# Reshaping a minibinder against a Fur family regulator

Let's begin with the surface our binder covers: a patch of helices and adjoining loops, mixing lysines, small polar side chains and hydrophobic groups. It belongs to a Fur family transcriptional regulator from Sulfurimonas sp.

Here is the target: MINTTLLQKHNLKATPQRLEIVDVLSHNGHMNINDLYINLQMKFPSISLATIYKNVNIMLEKGFLLEVKLPDQKNVFELEKNEHSHVTCTKCSTVMDIDLDVQEILNKAQNVSNYHLSSNSLIFNGVCPRCLTLK

And here is our starting minibinder, 77 residues long: DAARRAARYYSRRDLNFMEDDLRDILEELRDDIYDAKRKIREHGASPASVEELELLKRFTAEAKAELREVRRMKAAQ

Predicted starting complex, target first:
């Protein structure tokens, strides 16, 4: 019901497949198309990859999903939420949300560029604590 | 049969939504194929443009098969 209301608020029909995409992402955070497909096949054995792509694309168009562009790997998708940044582990490929106050950095970028900036796409690459410990 | 077993997991309302969504998907794919063919007519074939057209045809075949399965489940209800 809550997910149905959220989809409708974004002008999206609450289809069973869209509800499952929401459920999978709410539990897993970030997923690429292939992992979404594998997960959805568990409930919808006949689902096609075409159906996954088209649902993800319309959900992106309506602002329900966000695409996180990753260097050197497939992009991942996440549910729309408050502005946040991402860190990636170059060893295990884990993607983590981080909640940074970027206002000062944004202000500096505006001052240097003289642009009126509206958004950012801040992604950090490094090595996660688990992979650092395994050295 | 397999369709009857699968139909038990979905309400009629769910199956109606899935069918409507697949019809929309197929309409978009038809338009995408038309556009892909037009690009080839206007700019000539390339490996990339041929692969794009072949991918769209594959997606169309898969979506049609999915639509047939949804319709079979509805008929089994």
């Amino acid at each position: 019901m809550i997910n149905t209301t959220l989809l409708q608020k974004h002008n999206l029909k609450a289809t069973p497949q869209r509800l499952e995409i929401v459920d999978v992402l709410s539990h897993n955070g970030h997923m690429n198309i292939n992992d979404l497909y594998i997960n959805l096949q568990m409930k919808f054995p006949s689902i096609s990859l075409a159906t996954i792509y088209k649902n993800v694309n319309i959900m992106l168009e309506k602002g329900f999903l966000l695409e996180v562009k990753l260097p050197d790997q497939k992009n991942v998708f996440e549910l729309e939420k408050n502005e946040h940044s991402h860190v990636t582990c170059t060893k295990c490929s884990t993607v983590m949300d981080i909640d940074l106050d970027v206002q000062e950095i944004l202000n500096k970028a505006q001052n240097v560029s003289n642009y009126h900036l509206s958004s950012n796409s801040l992604i950090f690459n490094g090595v996660c604590p688990r992979c650092l410990t395994l050295k | 049969d397999a369709a009857r077993r699968a139909a038990r997991y979905y309400s009629r309302r769910d199956l109606n939504f899935m069918e409507d969504d697949l019809r929309d998907i197929l309409e978009e794919l038809r338009d995408d194929i038309y556009d892909a063919k037009r690009k080839i007519r206007e700019h000539g074939a390339s490996p990339a443009s041929v692969e794009e057209l072949e991918l769209l045809k594959r997606f169309t075949a898969e979506a049609k098969a999915e639509l047939r399965e949804v319709r079979r489940m509805k008929a089994a209800q």

All the structures and binding changes we discuss are computed, not measured in a laboratory. Each round mutates the best binder so far, which I call the baseline.

## F17Q+D32E

The variant F17Q+D32E has lower predicted affinity than the baseline. On the binder's second helix, F17 rests against target T15 and P16, while D32 forms a salt bridge with target K54. Glutamine gives up the aromatic ring and glutamate lengthens the acid, but the variant cannot be placed reliably, and either change could be responsible.

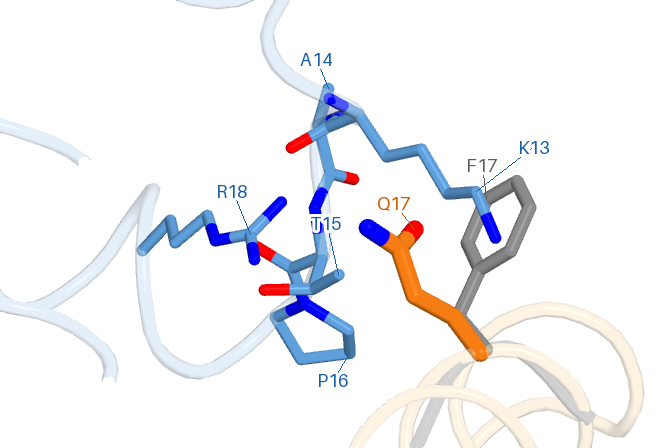
F17Q is overlaid on the earlier pose near target T15, P16 and R18, with the old side chain gray, the new one orange and target residues blue. The close-ups each come from a single predicted structure, whose polar contacts are dashed; the discussion ignores those that don't recur across predictions.

## D14Y+M18Y

Next comes D14Y+M18Y, and predicted binding worsens. Both original side chains reach from the second helix to target P16. The tyrosines may be awkward to fit together there, although without a trustworthy pose that remains a guess.

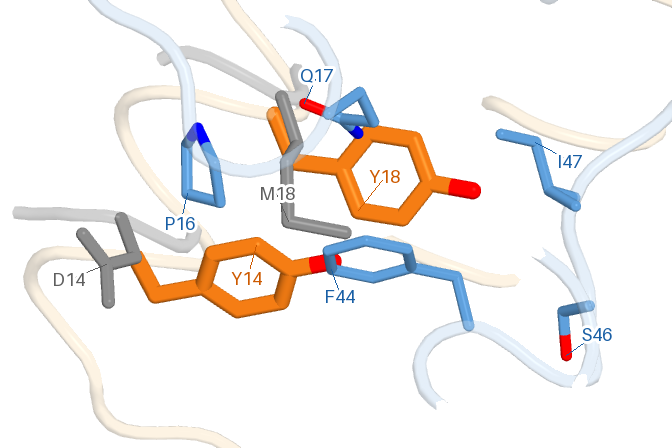
D14Y+M18Y is shown with target P16, Q17, F44, S46 and I47.

## E66A

Here E66A lowers predicted binding. From the binder's third helix, E66 hydrogen bonds to target Q17, S48 and T51, including the backbone of S48, and lies against S46 and I47. Alanine's methyl group cannot make those bonds, which may be why the variant finds no convincing position.

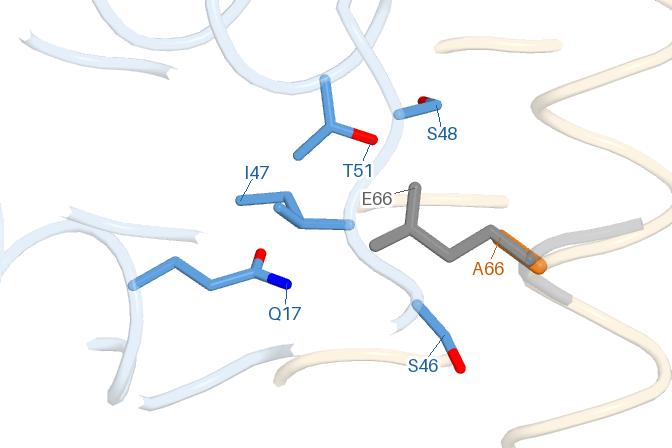
E66A is overlaid on the earlier pose beside target Q17, S48 and T51.

## E69D

Once E69D is made, the modeled interaction is about as strong as before. Binder E69, on the third helix, touches target S46. The shorter aspartate keeps that contact and adds a hydrogen bond, without evident benefit, so we keep glutamate.

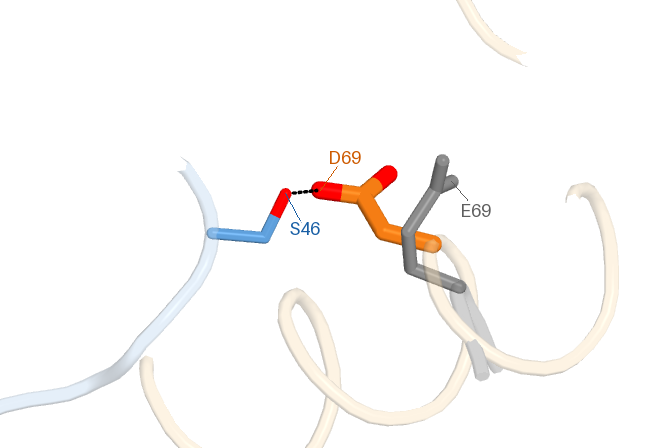
E69D appears beside target S46.

## E66Y

Now we model E66Y, and it appears to impair binding. Tyrosine can hydrogen bond, but its bulky, neutral ring is probably a poor substitute for a carboxylate among target Q17, S48 and T51. Its placement is uncertain.

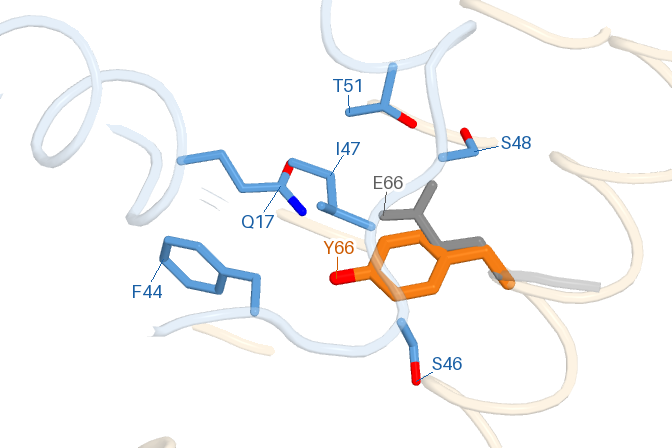
E66Y is overlaid on the earlier pose near target Q17, F44, S48 and T51.

## E66L

For E66L, predicted affinity is lower than the baseline's, again without a dependable pose. Leucine is near glutamate in size but offers target S48 and T51 no polar partner. With small, aromatic and aliphatic replacements all losing, I infer that the carboxylate matters.

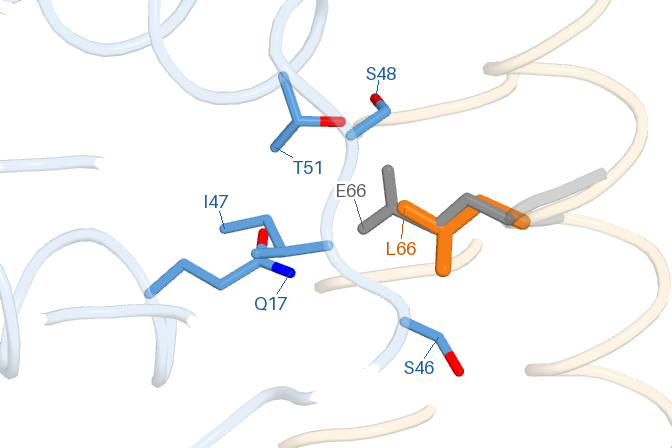
E66L is overlaid on the earlier pose among target Q17, S48 and T51.

## D21M

We turn to D21M, and predicted binding improves greatly. On the second helix, binder D21 forms a salt bridge with target R18; methionine instead lies against target K54 and N55. Meanwhile, binder F17 gains contact with target R18, binder E66 settles against target S48, and binder M18 leaves target P16.

A flexible nonpolar chain may suit this spot because a charge is costly to shield from water, even when paired. D21M enters the baseline.

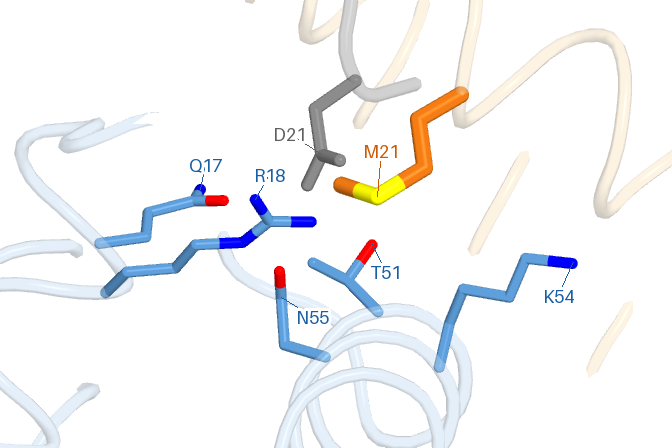
D21M is shown with target R18, K54 and N55.

## D14T

Here D14T sharply lowers predicted binding. Binder D14 sits against target P16, and the variant has no reliable placement. Threonine removes the charge and branches close to the backbone, which might disturb the second helix, but the old contact hardly explains so large a loss.

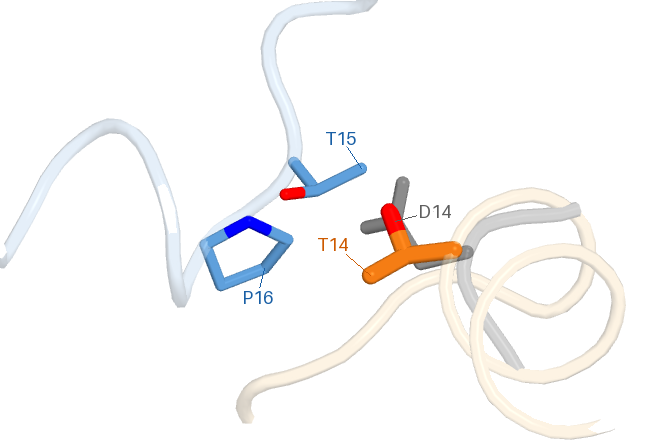
D14T is overlaid on the earlier pose beside target T15 and P16.

## F17M+M18W

Once F17M+M18W is made, the modeled interaction is strengthened. In the baseline, binder F17 contacts target K13, T15 and R18, while M18 only grazes target Q17. Afterward, M17 covers target T15 and P16, and W18 spreads across target Q17, F44 and S46.

The neighbors adjust too. Binder M21 moves from target K54 and N55 to Q17, binder L29 meets target K54, and binder Y10 trades target P16 for a hydrogen bond to the K43 backbone. Tryptophan's broad ring plausibly fills underused space, but we cannot divide the credit. Both mutations carry forward.

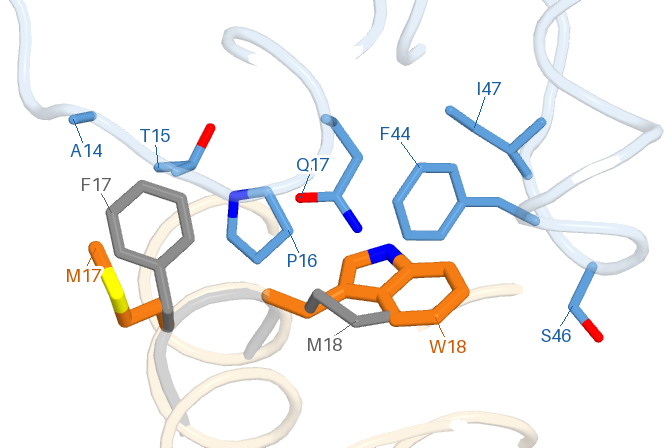
F17M+M18W is shown near target T15, P16, Q17, F44 and S46, with the old binder overlaid on the new pose.

## E62M

We next model E62M, which appears to leave binding essentially unaffected. On the third helix, a hydrogen bond to the backbone of target A50 gives way to nonpolar contact with the same residue, and binder E66 loses touch with target S46. These changes may roughly cancel, and E62 stays.

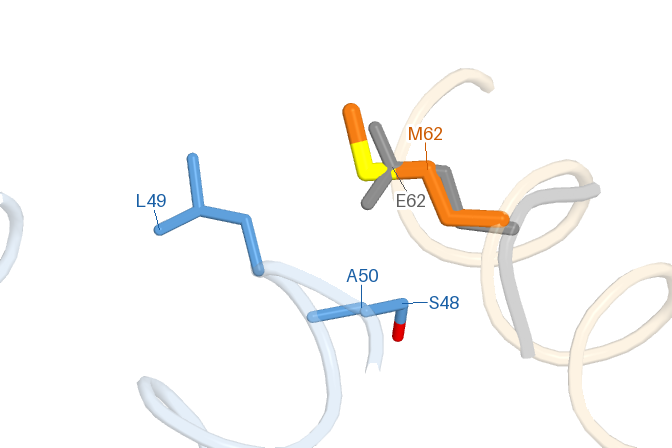
E62M appears with target S48, L49 and A50.

## Y10N

The variant Y10N has lower predicted affinity. From a binder loop, Y10 hydrogen bonds to the backbone of target K43 and leans on F44. Asparagine, probably too short, makes no lasting contact. New contacts from binder Y9 to target K43 and binder W18 to target I47 apparently do not compensate.

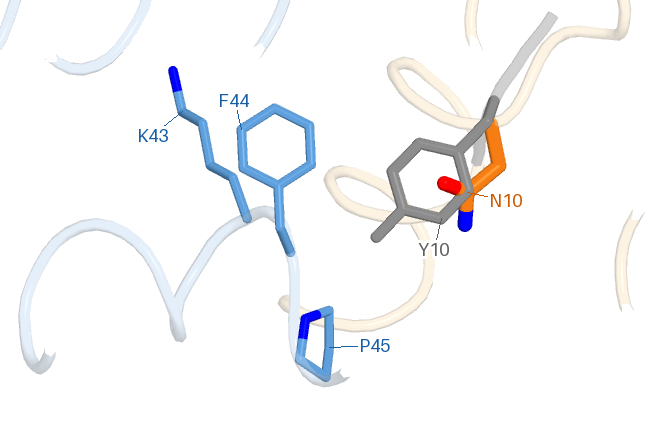
Y10N is shown beside target K43, F44 and P45.

## E28S

This round brings E28S, and predicted binding improves. On the second helix, a salt bridge to target K54 becomes a hydrogen bond from serine. Binder D32 already pairs with that lysine, so another acid may be unnecessary, though the contacts alone don't explain the gain. E28S joins the baseline.

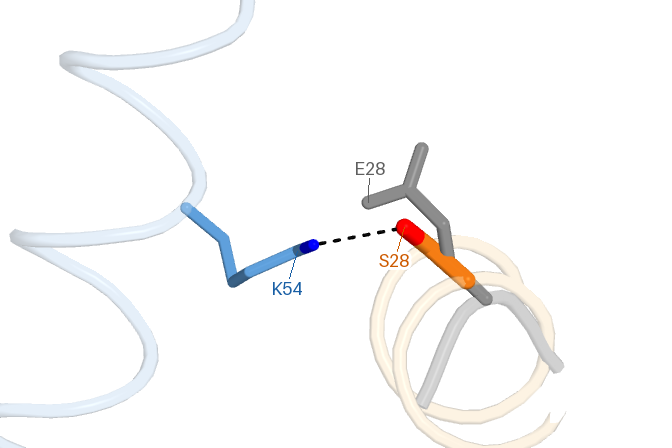
E28S appears beside target K54.

## Y10L+D32W

Here Y10L+D32W greatly lowers predicted binding. Leucine touches target P16 and F44 but loses tyrosine's bond to the K43 backbone. Tryptophan gives up the salt bridge to target K54 and finds no stable partner. Binder M17, W18 and M21 also lose contact with target P16, S46 and T15, respectively. Both polar anchors may matter, but this round cannot separate them.

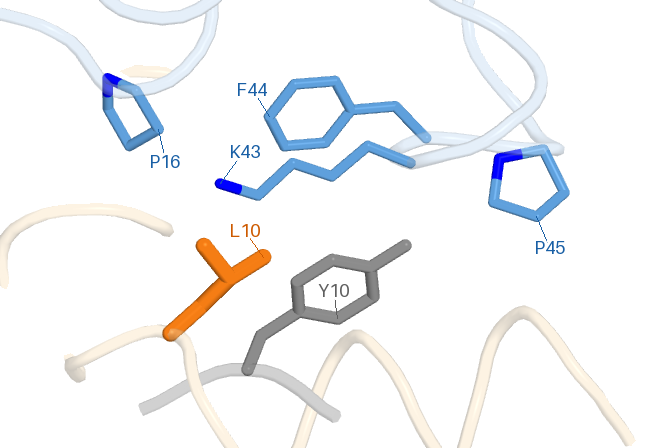
Y10L is shown with target P16, K43, F44 and P45.

## Y9M

With Y9M, the modeled interaction is preserved. Binder Y9, on the first helix, has no persistent target contact, and methionine merely brushes target K43. The position seems peripheral, and the baseline stands.

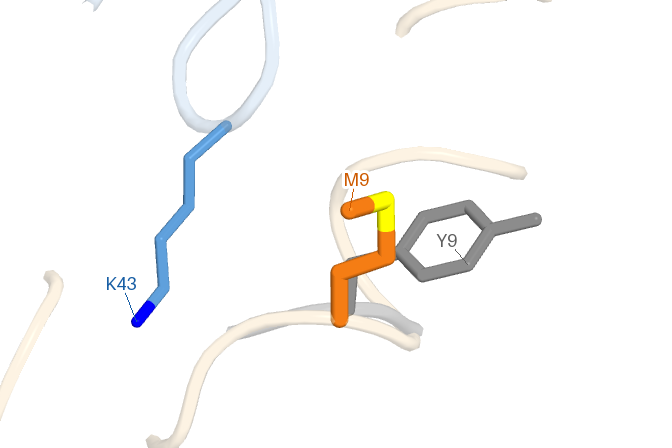
Y9M appears near target K43.

## E69T

When we model E69T, binding appears little changed. Threonine touches target S46, as glutamate and aspartate do, suggesting that this contact needs no charge. We retain E69.

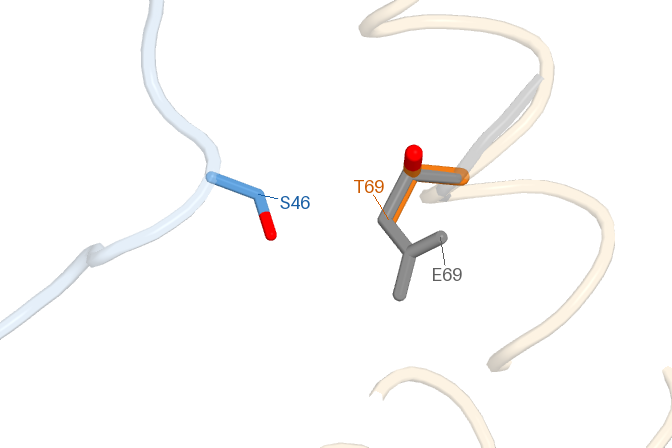
E69T is shown beside target S46.

## D20E

For D20E, predicted affinity is similar to the baseline's. Aspartate on the second helix makes no consistent contact, whereas the longer glutamate forms a salt bridge with target K13. Competition from water may leave that pairing worth little, and it is not carried forward.

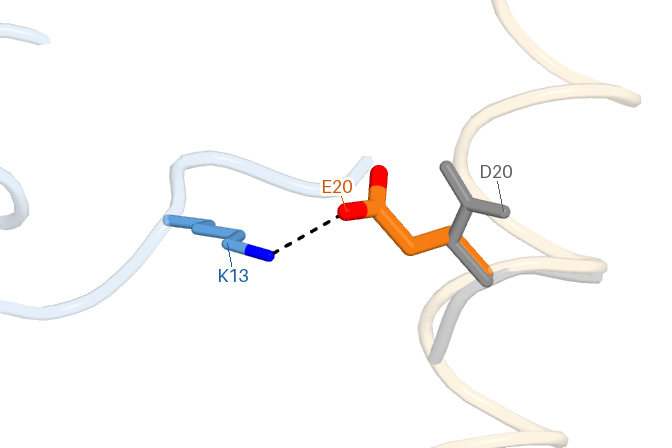
D20E appears with target K13.

## M21E

Now consider M21E: predicted binding worsens. Binder M21 lies against target T15 and Q17. Glutamate still touches T15 and hydrogen bonds to it and to target N55, while binder W18 loses target S46. Both acids tried here trail methionine despite finding polar partners, which suggests a preference for nonpolar contact.

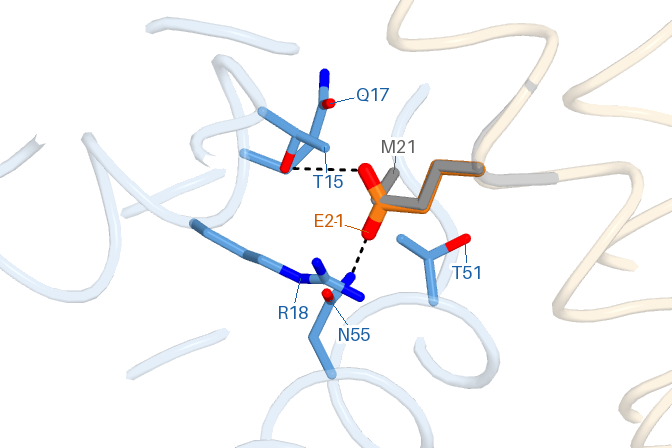
M21E is shown among target T15, Q17 and N55.

## A6L+F59Y

Here A6L+F59Y keeps predicted binding steady. On the first helix, leucine reaches target P45, where alanine has no regular contact. On the third, tyrosine keeps phenylalanine's contacts with target A50 and Y53 and adds L49. The extra coverage brings no clear benefit, so neither mutation is kept.

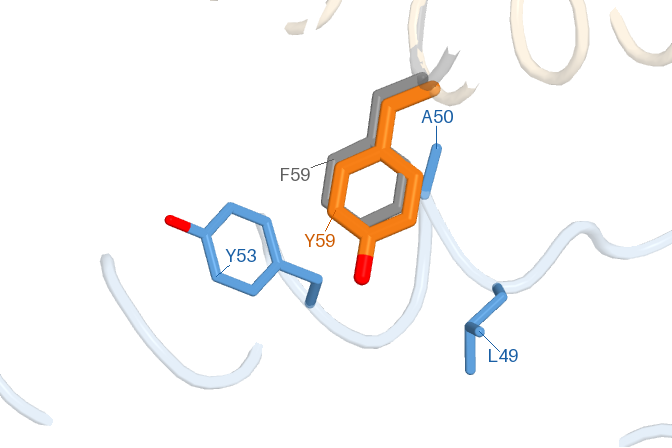
F59Y appears with target L49, A50 and Y53.

## F59Y+E62I

Once F59Y+E62I is made, the modeled interaction is severely undermined, and no credible pose emerges. In the baseline, binder F59 rests on target A50 and Y53, and binder E62 bonds to the A50 backbone.

Losing that bond seems an insufficient explanation, since E62M is tolerated, and F59Y is tolerated alongside A6L. Isoleucine's branched shape, or its combination with tyrosine, may be the difficulty, but neither mutation is tested alone.

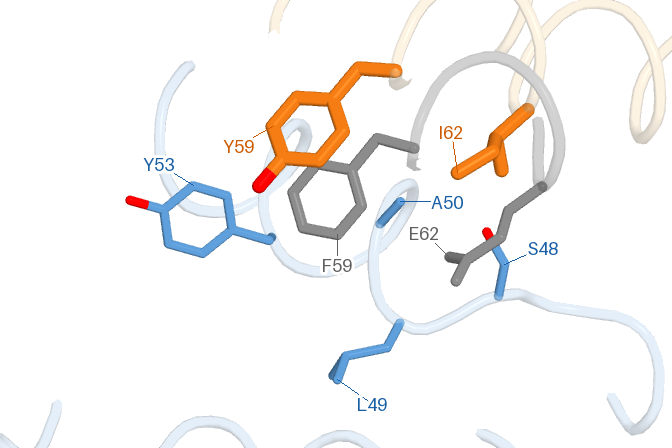
F59Y+E62I is shown with target S48, L49, A50 and Y53.

## F17M+M18W+D21M+E28S

Our best design carries these four mutations, all on the second helix. It has a confidently modeled interface and is predicted to bind far better than the start.

Here is its sequence: DAARRAARYYSRRDLNMWEDMLRDILESLRDDIYDAKRKIREHGASPASVEELELLKRFTAEAKAELREVRRMKAAQ

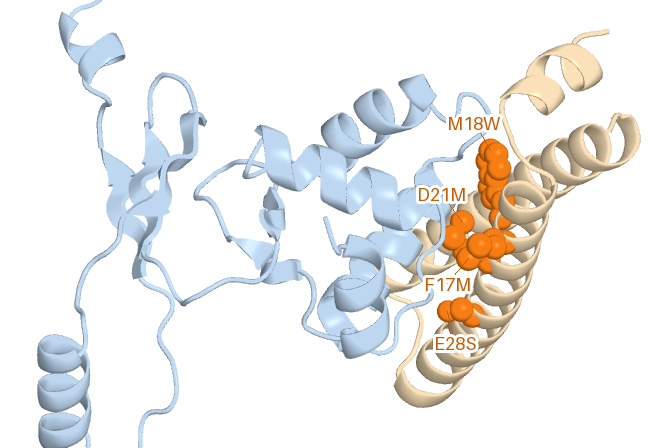
The whole final complex shows the target in pale blue and the binder in pale orange, with the side chains of F17M+M18W+D21M+E28S as orange spheres.

So what does this target want from a binder? The predictions favor a nonpolar center: methionine at binder position 21, with M17 and W18 as a pair, together covering target T15, P16, Q17, F44 and S46.

Around that center, they favor binder E66 bonding to target S48 and T51, binder Y10 reaching the backbone of target K43, and binder D14 beside target P16. Facing target K54, they prefer serine to glutamate at binder position 28, with D32 supplying the salt bridge. Binder I25, L29 and F59 add hydrophobic contact along the target helix bearing A50 and K54, although none is tested alone.

They argue against an acid at binder position 21, threonine at 14, the pairs F17Q+D32E, D14Y+M18Y and F59Y+E62I, and giving up Y10 or E66. Extra contacts at the edges, even a new salt bridge, bring little predicted gain.